The target is CysO-cysteine peptidase: MLRIPDDLYREMVEHGLREFPNEACGLLAGRDGVPVRFFAMRNLDASPVSYRLDPKEQLRVFDLMDEEGWDLLGIFHTHTHSEAYPSETDLRLAFYPDAYYLVMSLSDRERPELRAFRIVDGEVTEEELEIG

The starting nanobody, numbered sequentially along its chain: EVQLQASGGGFVQPGGSLRLSCAASGSTFSLLAMGWFRQAPGKEREFVSAIDTGGSSYSYYADSVKGRFTISRDNSKNTVYLQMNSLRAEDTATYYCAPVANGLGGDDYDYWGQGTQVTVSS

Predicted starting complex, target first:
């Protein structure tokens, strides 16, 4: 189970809406399974159907997490026109088996839907998610 | 800060082999999934292969190289490798390494240096 505080959830929604109609992406830092900070990041693809983190920003964020004693808890992105579920491409590019993959659907921008998954060796397991 | 340096390129005949290395500096290498990318003249940079953290259970390959290329890593040496077998002319490109989160990375990333040139020609 993953519990996301309201303020971090709001940051994710705001980032997704700001980048719409492009997919938004970001990283969620945690400590002992508890979210501590969301890093809204640039989608290098600038695309409504794919996302790609900037490797330079990723390195900077990983260095900061290491300095703070934080772990990579989650990897976030939005789907602008489809359900909150990992695509085939998302599964093939899931290289962090210990992180939650957080997918938010903005197909109804007034009712964002966030779901959490683990992806290990191409196998998807949905994880329980609570907001607040 | 992680610095990445690709090497091991060269000239080879079709059907030959080369082994590329990407040396990293910095303490976070073992926390990073790593990938190889390539760019041929006049083309966009494309994904080649990636490997998860720790060099353990999961690697992924572009269809064009699957079965011919093998990615591996040695965290004790902060190095990721690309073994390229059965090389073809279309593999000619500058090869780059970069971290991968959940995308194909590396497109406009001059930070990784100039890469290493692989030329496959008879």
């Amino acid at each position: 189970m993953l519990r996301i505080p309201d303020d971090l959830y709001r940051e994710m929604v705001e980032h997704g809406l700001r980048e719409f109609p492009n997919e938004a992406c970001g990283l969620l830092a945690g400590r002992d399974g508890v979210p501590v900070r969301f890093f809204a990041m640039r989608n290098l693809d600038a695309s409504p159907v794919s996302y790609r983190l900037d490797p330079k920003e990723q390195l900077r964020v990983f260095d900061l997490m290491d300095e703070e004693g934080w772990d990579l808890l989650g990897i976030f992105h939005t789907h602008t026109h489809s359900e909150a579920y990992p695509s085939e491409t998302d599964l093939r590019l899931a290289f962090y088996p210990d992180a939650y993959y957080l997918v938010m659907s903005l197909s109804d921008r007034e009712r964002p839907e966030l779901r959490a998954f683990r992806i290990v060796d191409g196998e998807v397991t949905e994880e329980e998610l609570e907001i607040g | 800060e992680v610095q990445l340096q690709a090497s091991g390129g060269g000239f080879v005949q079709p059907g030959g082999s080369l082994r590329l290395s990407c040396a990293a500096s910095g303490s976070t290498f073992s926390l990073l999934a790593m990938g190889w990318f390539r760019q041929a003249p006049g083309k966009e940079r494309e994904f080649v292969s990636a490997i998860d953290t720790g060099g353990s259970s999961y690697s992924y390959y572009a269809d064009s190289v699957k079965g011919r290329f093998t990615i591996s890593r040695d965290n004790s040496k902060n190095t990721v490798y690309l073994q390229m077998n059965s090389l073809r002319a279309e593999d000619t490109a500058t090869y780059y390494c970069a971290p991968v989160a959940n995308g194909l990375g590396g497109d406009d990333y001059d930070y990784w240096g100039q890469g290493t040139q692989v030329t496959v020609s008879s």

All structures and binding outcomes here were predicted by computer, and none was measured in an assay.

## Trial 1: CDR1

Per the model, T28Y+L32F probably boosted affinity, and this variant became the parent sequence. Tyr28 kept threonine's hydrogen bond to target Asp63 and contact with Asp66. Phe32 still met target Phe62 but lost Leu59. These similar contacts did not explain the gain.

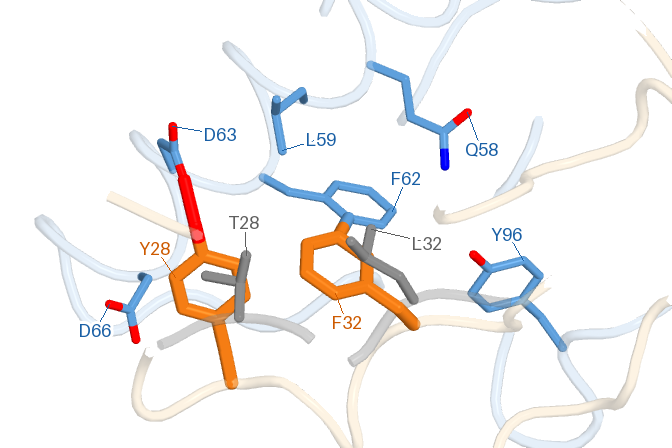
T28Y+L32F near target Leu59, Phe62, Asp63 and Asp66, with old side chains gray, new ones orange and target residues blue. These views use one predicted model apiece and draw its polar contacts as dashes; the description keeps to bonds found in a majority of the models.

## Trial 2: CDR3

My read on L104S was a probable loss of predicted affinity, so the parent sequence stayed. Leucine had rested against target Leu93, whereas serine found no lasting partner. Losing that hydrophobic contact may have loosened the loop, since binder Ala101's backbone hydrogen bond to target Gln58 also vanished.

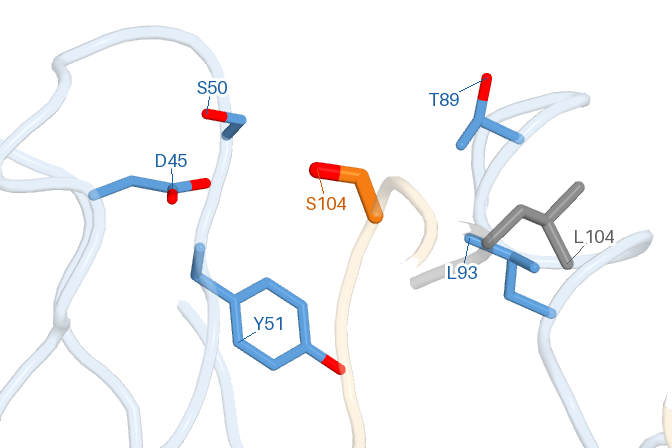
L104S near target Tyr51 and Leu93, with the old binder overlaid on the new pose.

## Trial 3: CDR1 and CDR3

The L31R+A101F+N102I variant's computed affinity seemed higher than that of the parent sequence, which it replaced. Leu31 had only grazed the target, but Arg31 reached its Phe62, Asp66 (a salt bridge) and Trp70 backbone. Phe101 lay across target Pro55, Gln58 and Leu59. Ile102 gave up asparagine's hydrogen bond to target Tyr51 and settled among Leu53, Ile75 and Tyr96. Both hydrophobic burial and charge pairing may have helped.

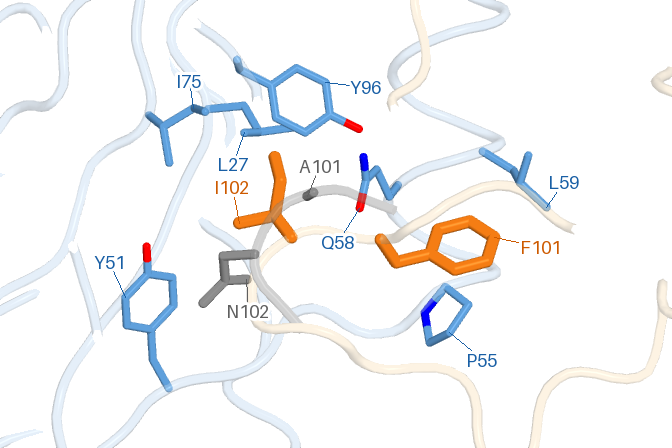
A101F and N102I among target Tyr51, Pro55, Leu59, Ile75 and Tyr96.

## Trial 4: All three loops

The F32H+D52T+G103K variant's modelled grip was much looser, and it was dropped. His32 lost target Leu59, and Thr52 lost target Phe95. Lys103 formed a salt bridge with target Asp90 but also lay against Arg52, another positive residue. The new charge pair apparently could not offset the losses.

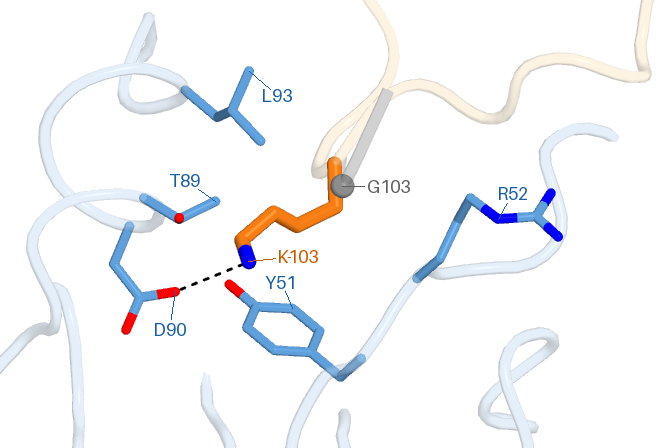
G103K near target Arg52, Asp90 and Leu93.

## Trial 5: Positions 32 and 51

Following F32I+I51T, the binder was expected to hold less tightly, so neither change was kept. Ile32 retained target Phe62 but lost Leu59, while Thr51 lost isoleucine's faint contact with target Phe95. Binder Thr53's backbone hydrogen bond to Phe95 also disappeared, suggesting that CDR2 was disturbed.

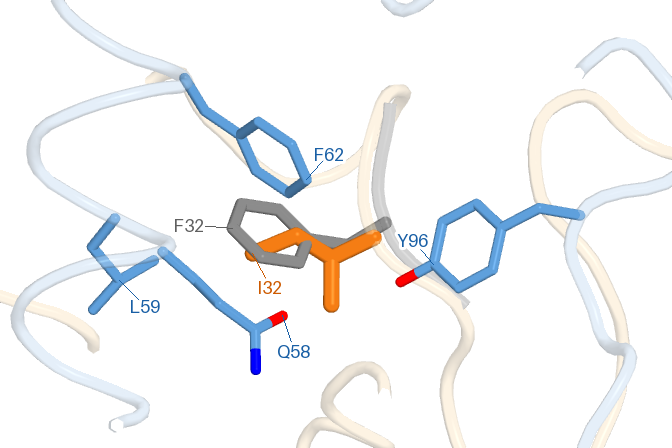
F32I near target Leu59 and Phe62.

## Trial 6: Positions 52 and 105

Per the model, D52M+G105S probably lowered affinity sharply, and the parent sequence stood. Met52 touched target Phe95 and Pro97 as aspartate had, while Ser105 lost glycine's glancing contacts. The backbone hydrogen bond to Phe95 broke again. Either change might have altered a loop's shape.

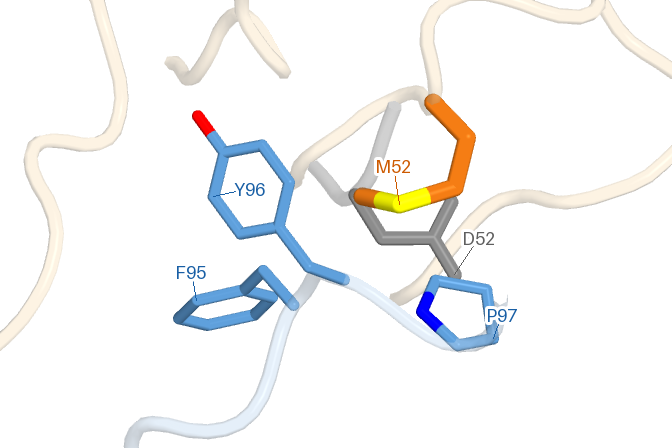
D52M beside target Phe95, Tyr96 and Pro97.

## Trial 7: CDR1 and CDR2

I read F32L+A50L+T53A as a probable gain in predicted affinity, and all three changes were carried forward. The restored Leu32 kept target Phe62, while binder Tyr28 picked up Leu59. Leu50 offered target Phe95 more hydrophobic surface than alanine had. Ala53 preserved the backbone hydrogen bond to Phe95, which needs no side-chain hydroxyl, and binder Gly55 gained one to target Asp98. No single change could be credited.

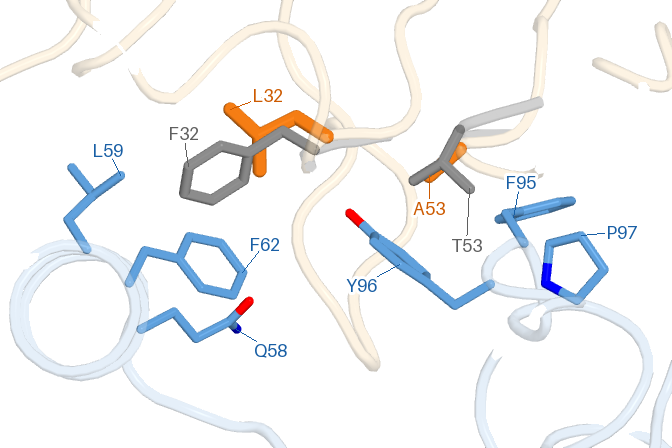
F32L and T53A near target Phe62, Phe95 and Tyr96.

## Trial 8: Positions 31 and 50

The R31M+L50H variant seemed lower in computed affinity than the parent sequence and was set aside. Met31 still touched target Phe62 and Met65, but could not reproduce arginine's salt bridge to Asp66 or hydrogen bond to Trp70. His50 stayed against target Phe95, perhaps as a less suitable, more polar partner.

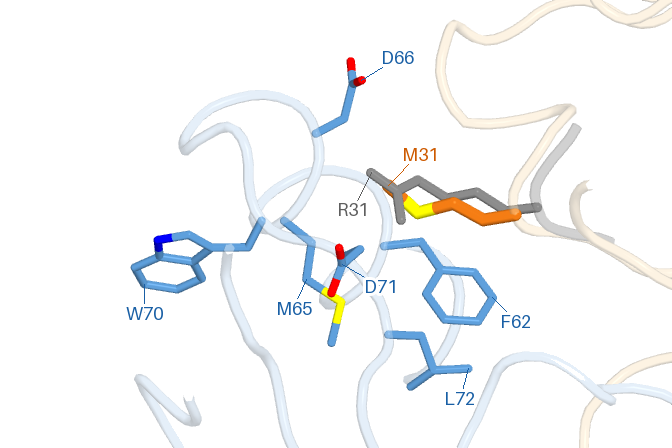
R31M near target Phe62, Met65, Asp66 and Trp70.

## Trial 9: CDR2 and CDR3

The predicted grip of D52M+I102S+Y111D was far looser, so it was discarded. Ile102 had filled a pocket formed by target Leu27, Leu53, Phe62, Ile75 and Tyr96, which the small, polar serine all but vacated. Asp111 lost tyrosine's contact with target Leu59, while Met52 kept aspartate's partners. Lost hydrophobic burial was a plausible cause.

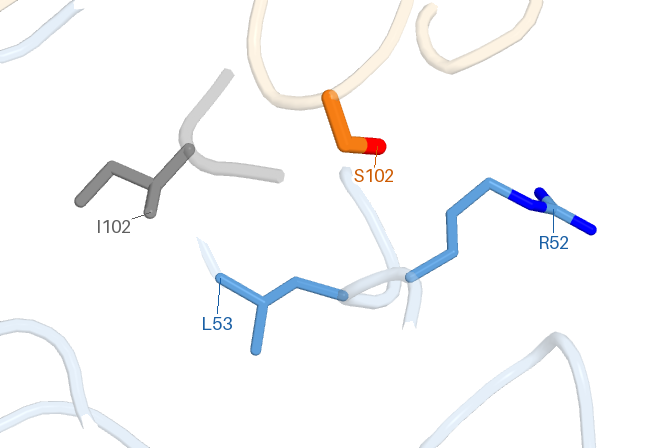
I102S near target Arg52 and Leu53, with the old binder overlaid on the new pose.

## Trial 10: Two asparagines

After D52N+I102N, the binder was predicted to attach much less tightly, and the parent sequence remained. Asn52 lost target Pro97. Asn102 left the pocket to hydrogen-bond with target Tyr51, as in the starting design, and the binder shifted position. That polar contact seemed a poor substitute for a buried isoleucine.

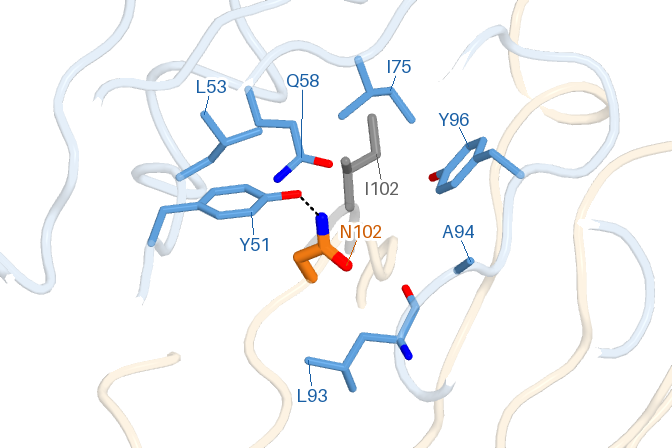
I102N near target Tyr51, Leu53, Ile75 and Tyr96.

## Trial 11: Positions 31, 101 and 111

Per the model, R31K+F101S+Y111H probably cut affinity substantially, and it was not retained. Lys31 kept the hydrogen bond to target Trp70 and paired with Asp71 instead of Asp66, but lost Phe62 and Met65. Ser101 traded phenylalanine's broad contact for a hydrogen bond to target Leu53's backbone. His111 still met target Leu59. Reduced nonpolar coverage of the target's helix may explain the loss.

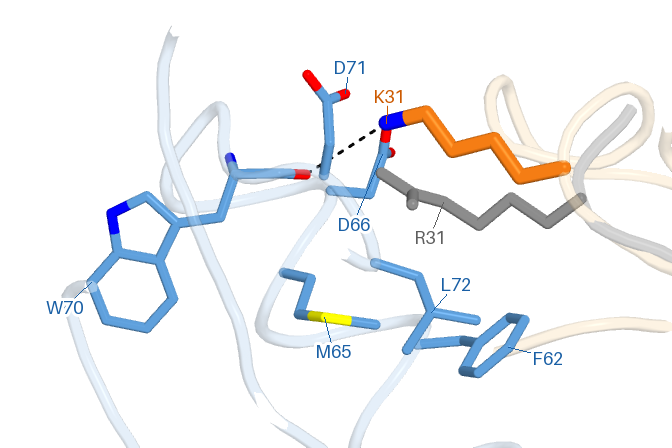
R31K near target Phe62, Asp66, Trp70 and Asp71.

## Trial 12: Larger side chains

My read on G55V+Y58W+F101W was probably no real difference in modelled affinity, so the parent sequence stayed. Val55 kept the backbone hydrogen bond to target Asp98, and Trp58 kept target Asp121 but lost Val120. Trp101 covered the same residues as phenylalanine. The extra bulk seemed tolerated but found no new partners.

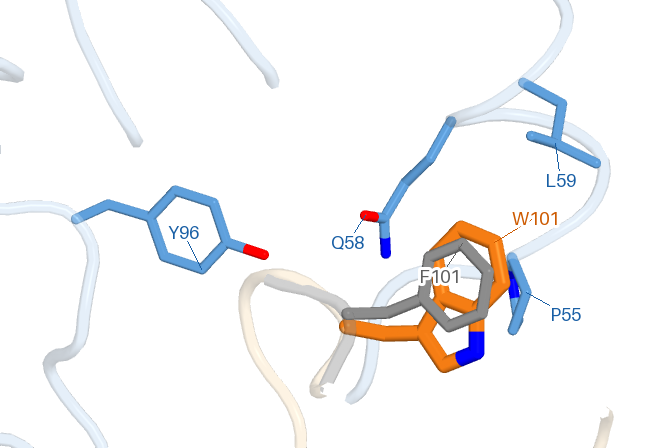
F101W against target Pro55, Gln58 and Leu59.

## Trial 13: Position 104 again

The L104S variant's computed affinity now appeared higher, and it became the parent sequence. In the altered CDR3, Leu104 had lain against target Arg52 and Pro55 rather than Leu93. Serine only brushed the target, while binder Asp107 and Asp108 formed salt bridges with Arg52. Removing leucine may have made room for them, which would explain why the same change fared differently in trial 2.

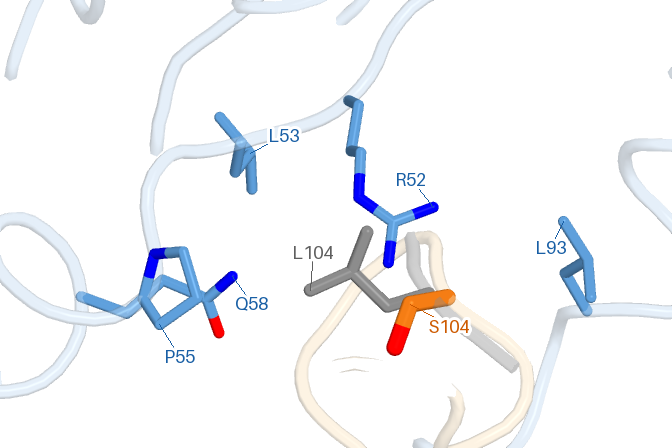
L104S near target Arg52, Pro55 and Leu93.

## Trial 14: Positions 50, 102 and 103

The L50M+I102L+G103R variant's expected grip was much looser, and it was dropped. Met50 stayed on target Phe95, but Leu102 lost target Leu27 and Phe62. Replacing glycine with Arg103 put a positive charge beside target Arg52, and the salt bridges from binder Asp107 and Asp108 vanished. Repulsion and poorer pocket filling may both have contributed.

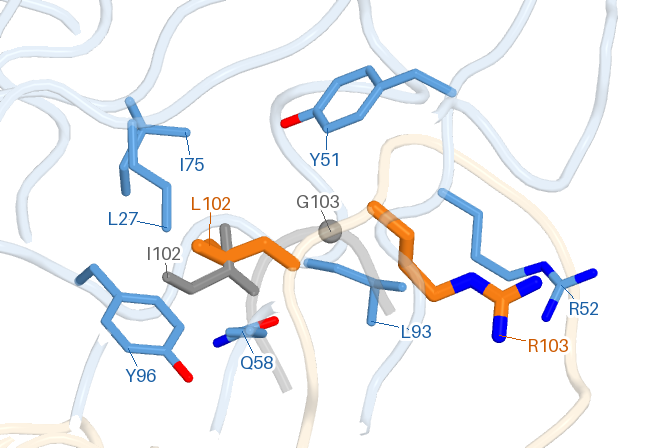
I102L+G103R near target Leu27, Arg52, Ile75 and Leu93.

## Trial 15: Conservative changes

Following S27T+D52E+I102L, the binder was predicted to hold less tightly, leaving the parent sequence in place. Thr27 preserved serine's hydrogen bond to target Asp66. The longer Glu52 brought its negative charge near target Asp121. Leu102 again missed target Leu27 and Phe62, suggesting that isoleucine's branching suited the pocket better.

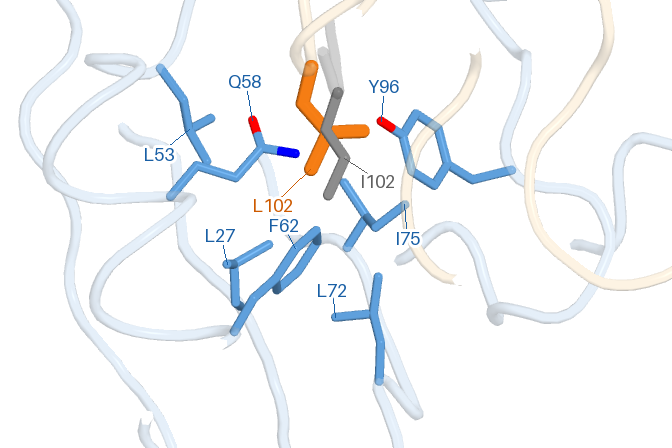
I102L among target Leu27, Leu53, Phe62 and Ile75.

## Trial 16: Positions 52, 102 and 111

Per the model, D52F+I102N+Y111D probably lowered affinity greatly, and it was not kept. Phe52 added contact with target Asp121, while Asp111 lost tyrosine's contact with target Pro55. Asn102 stayed in the pocket and hydrogen-bonded to target Gln58, but missed Leu27 and Phe62. Burying a polar amide there was likely costly.

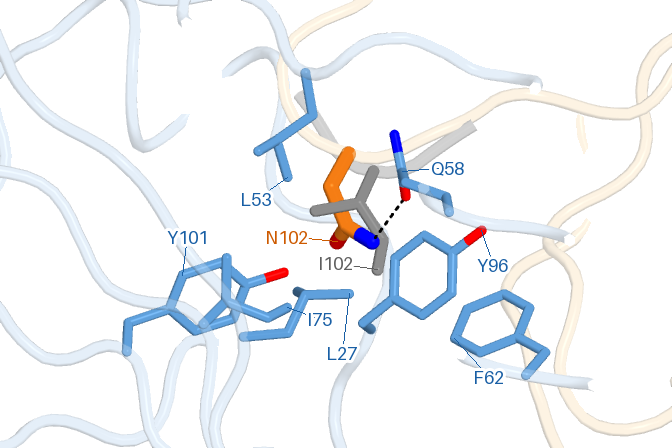
I102N among target Leu53, Gln58, Ile75 and Tyr96.

## What the predictions favor

The best design came from trial 13, with far higher predicted affinity than the start and a confidently modelled interface: EVQLQASGGGFVQPGGSLRLSCAASGSYFSRLAMGWFRQAPGKEREFVSLIDAGGSSYSYYADSVKGRFTISRDNSKNTVYLQMNSLRAEDTATYYCAPVFIGSGGDDYDYWGQGTQVTVSS

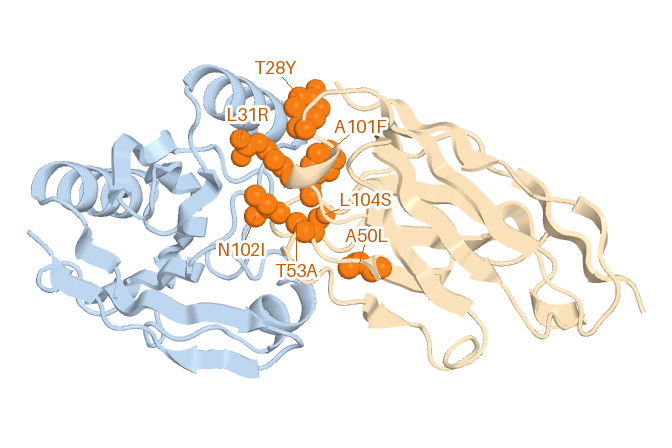
The final complex, with the target pale blue, the binder pale orange and changed side chains as orange spheres.

The predictions favor isoleucine at binder position 102, filling the target's hydrophobic pocket, and an aromatic ring at 101, covering Pro55, Gln58 and Leu59. In CDR1, they favor Tyr28 and Leu32 against target Phe62, with Arg31 supplying both nonpolar contact and a salt bridge to Asp66.

Around target Phe95, Tyr96 and Asp98, they favor hydrophobic contact from binder Leu50 and Val100, plus backbone hydrogen bonds from Ala33, Ala53, Gly55 and Val100. Target Arg52 was best served by binder Asp107 and Asp108, with a small serine at 104 once Phe101 and Ile102 were present.

The predictions argue against polar residues at binder positions 101 and 102, positive charge at 103, aspartate at 111, and replacing Arg31 or the binder's Asp52. Each of these was tested only alongside other changes, so their individual costs remain uncertain.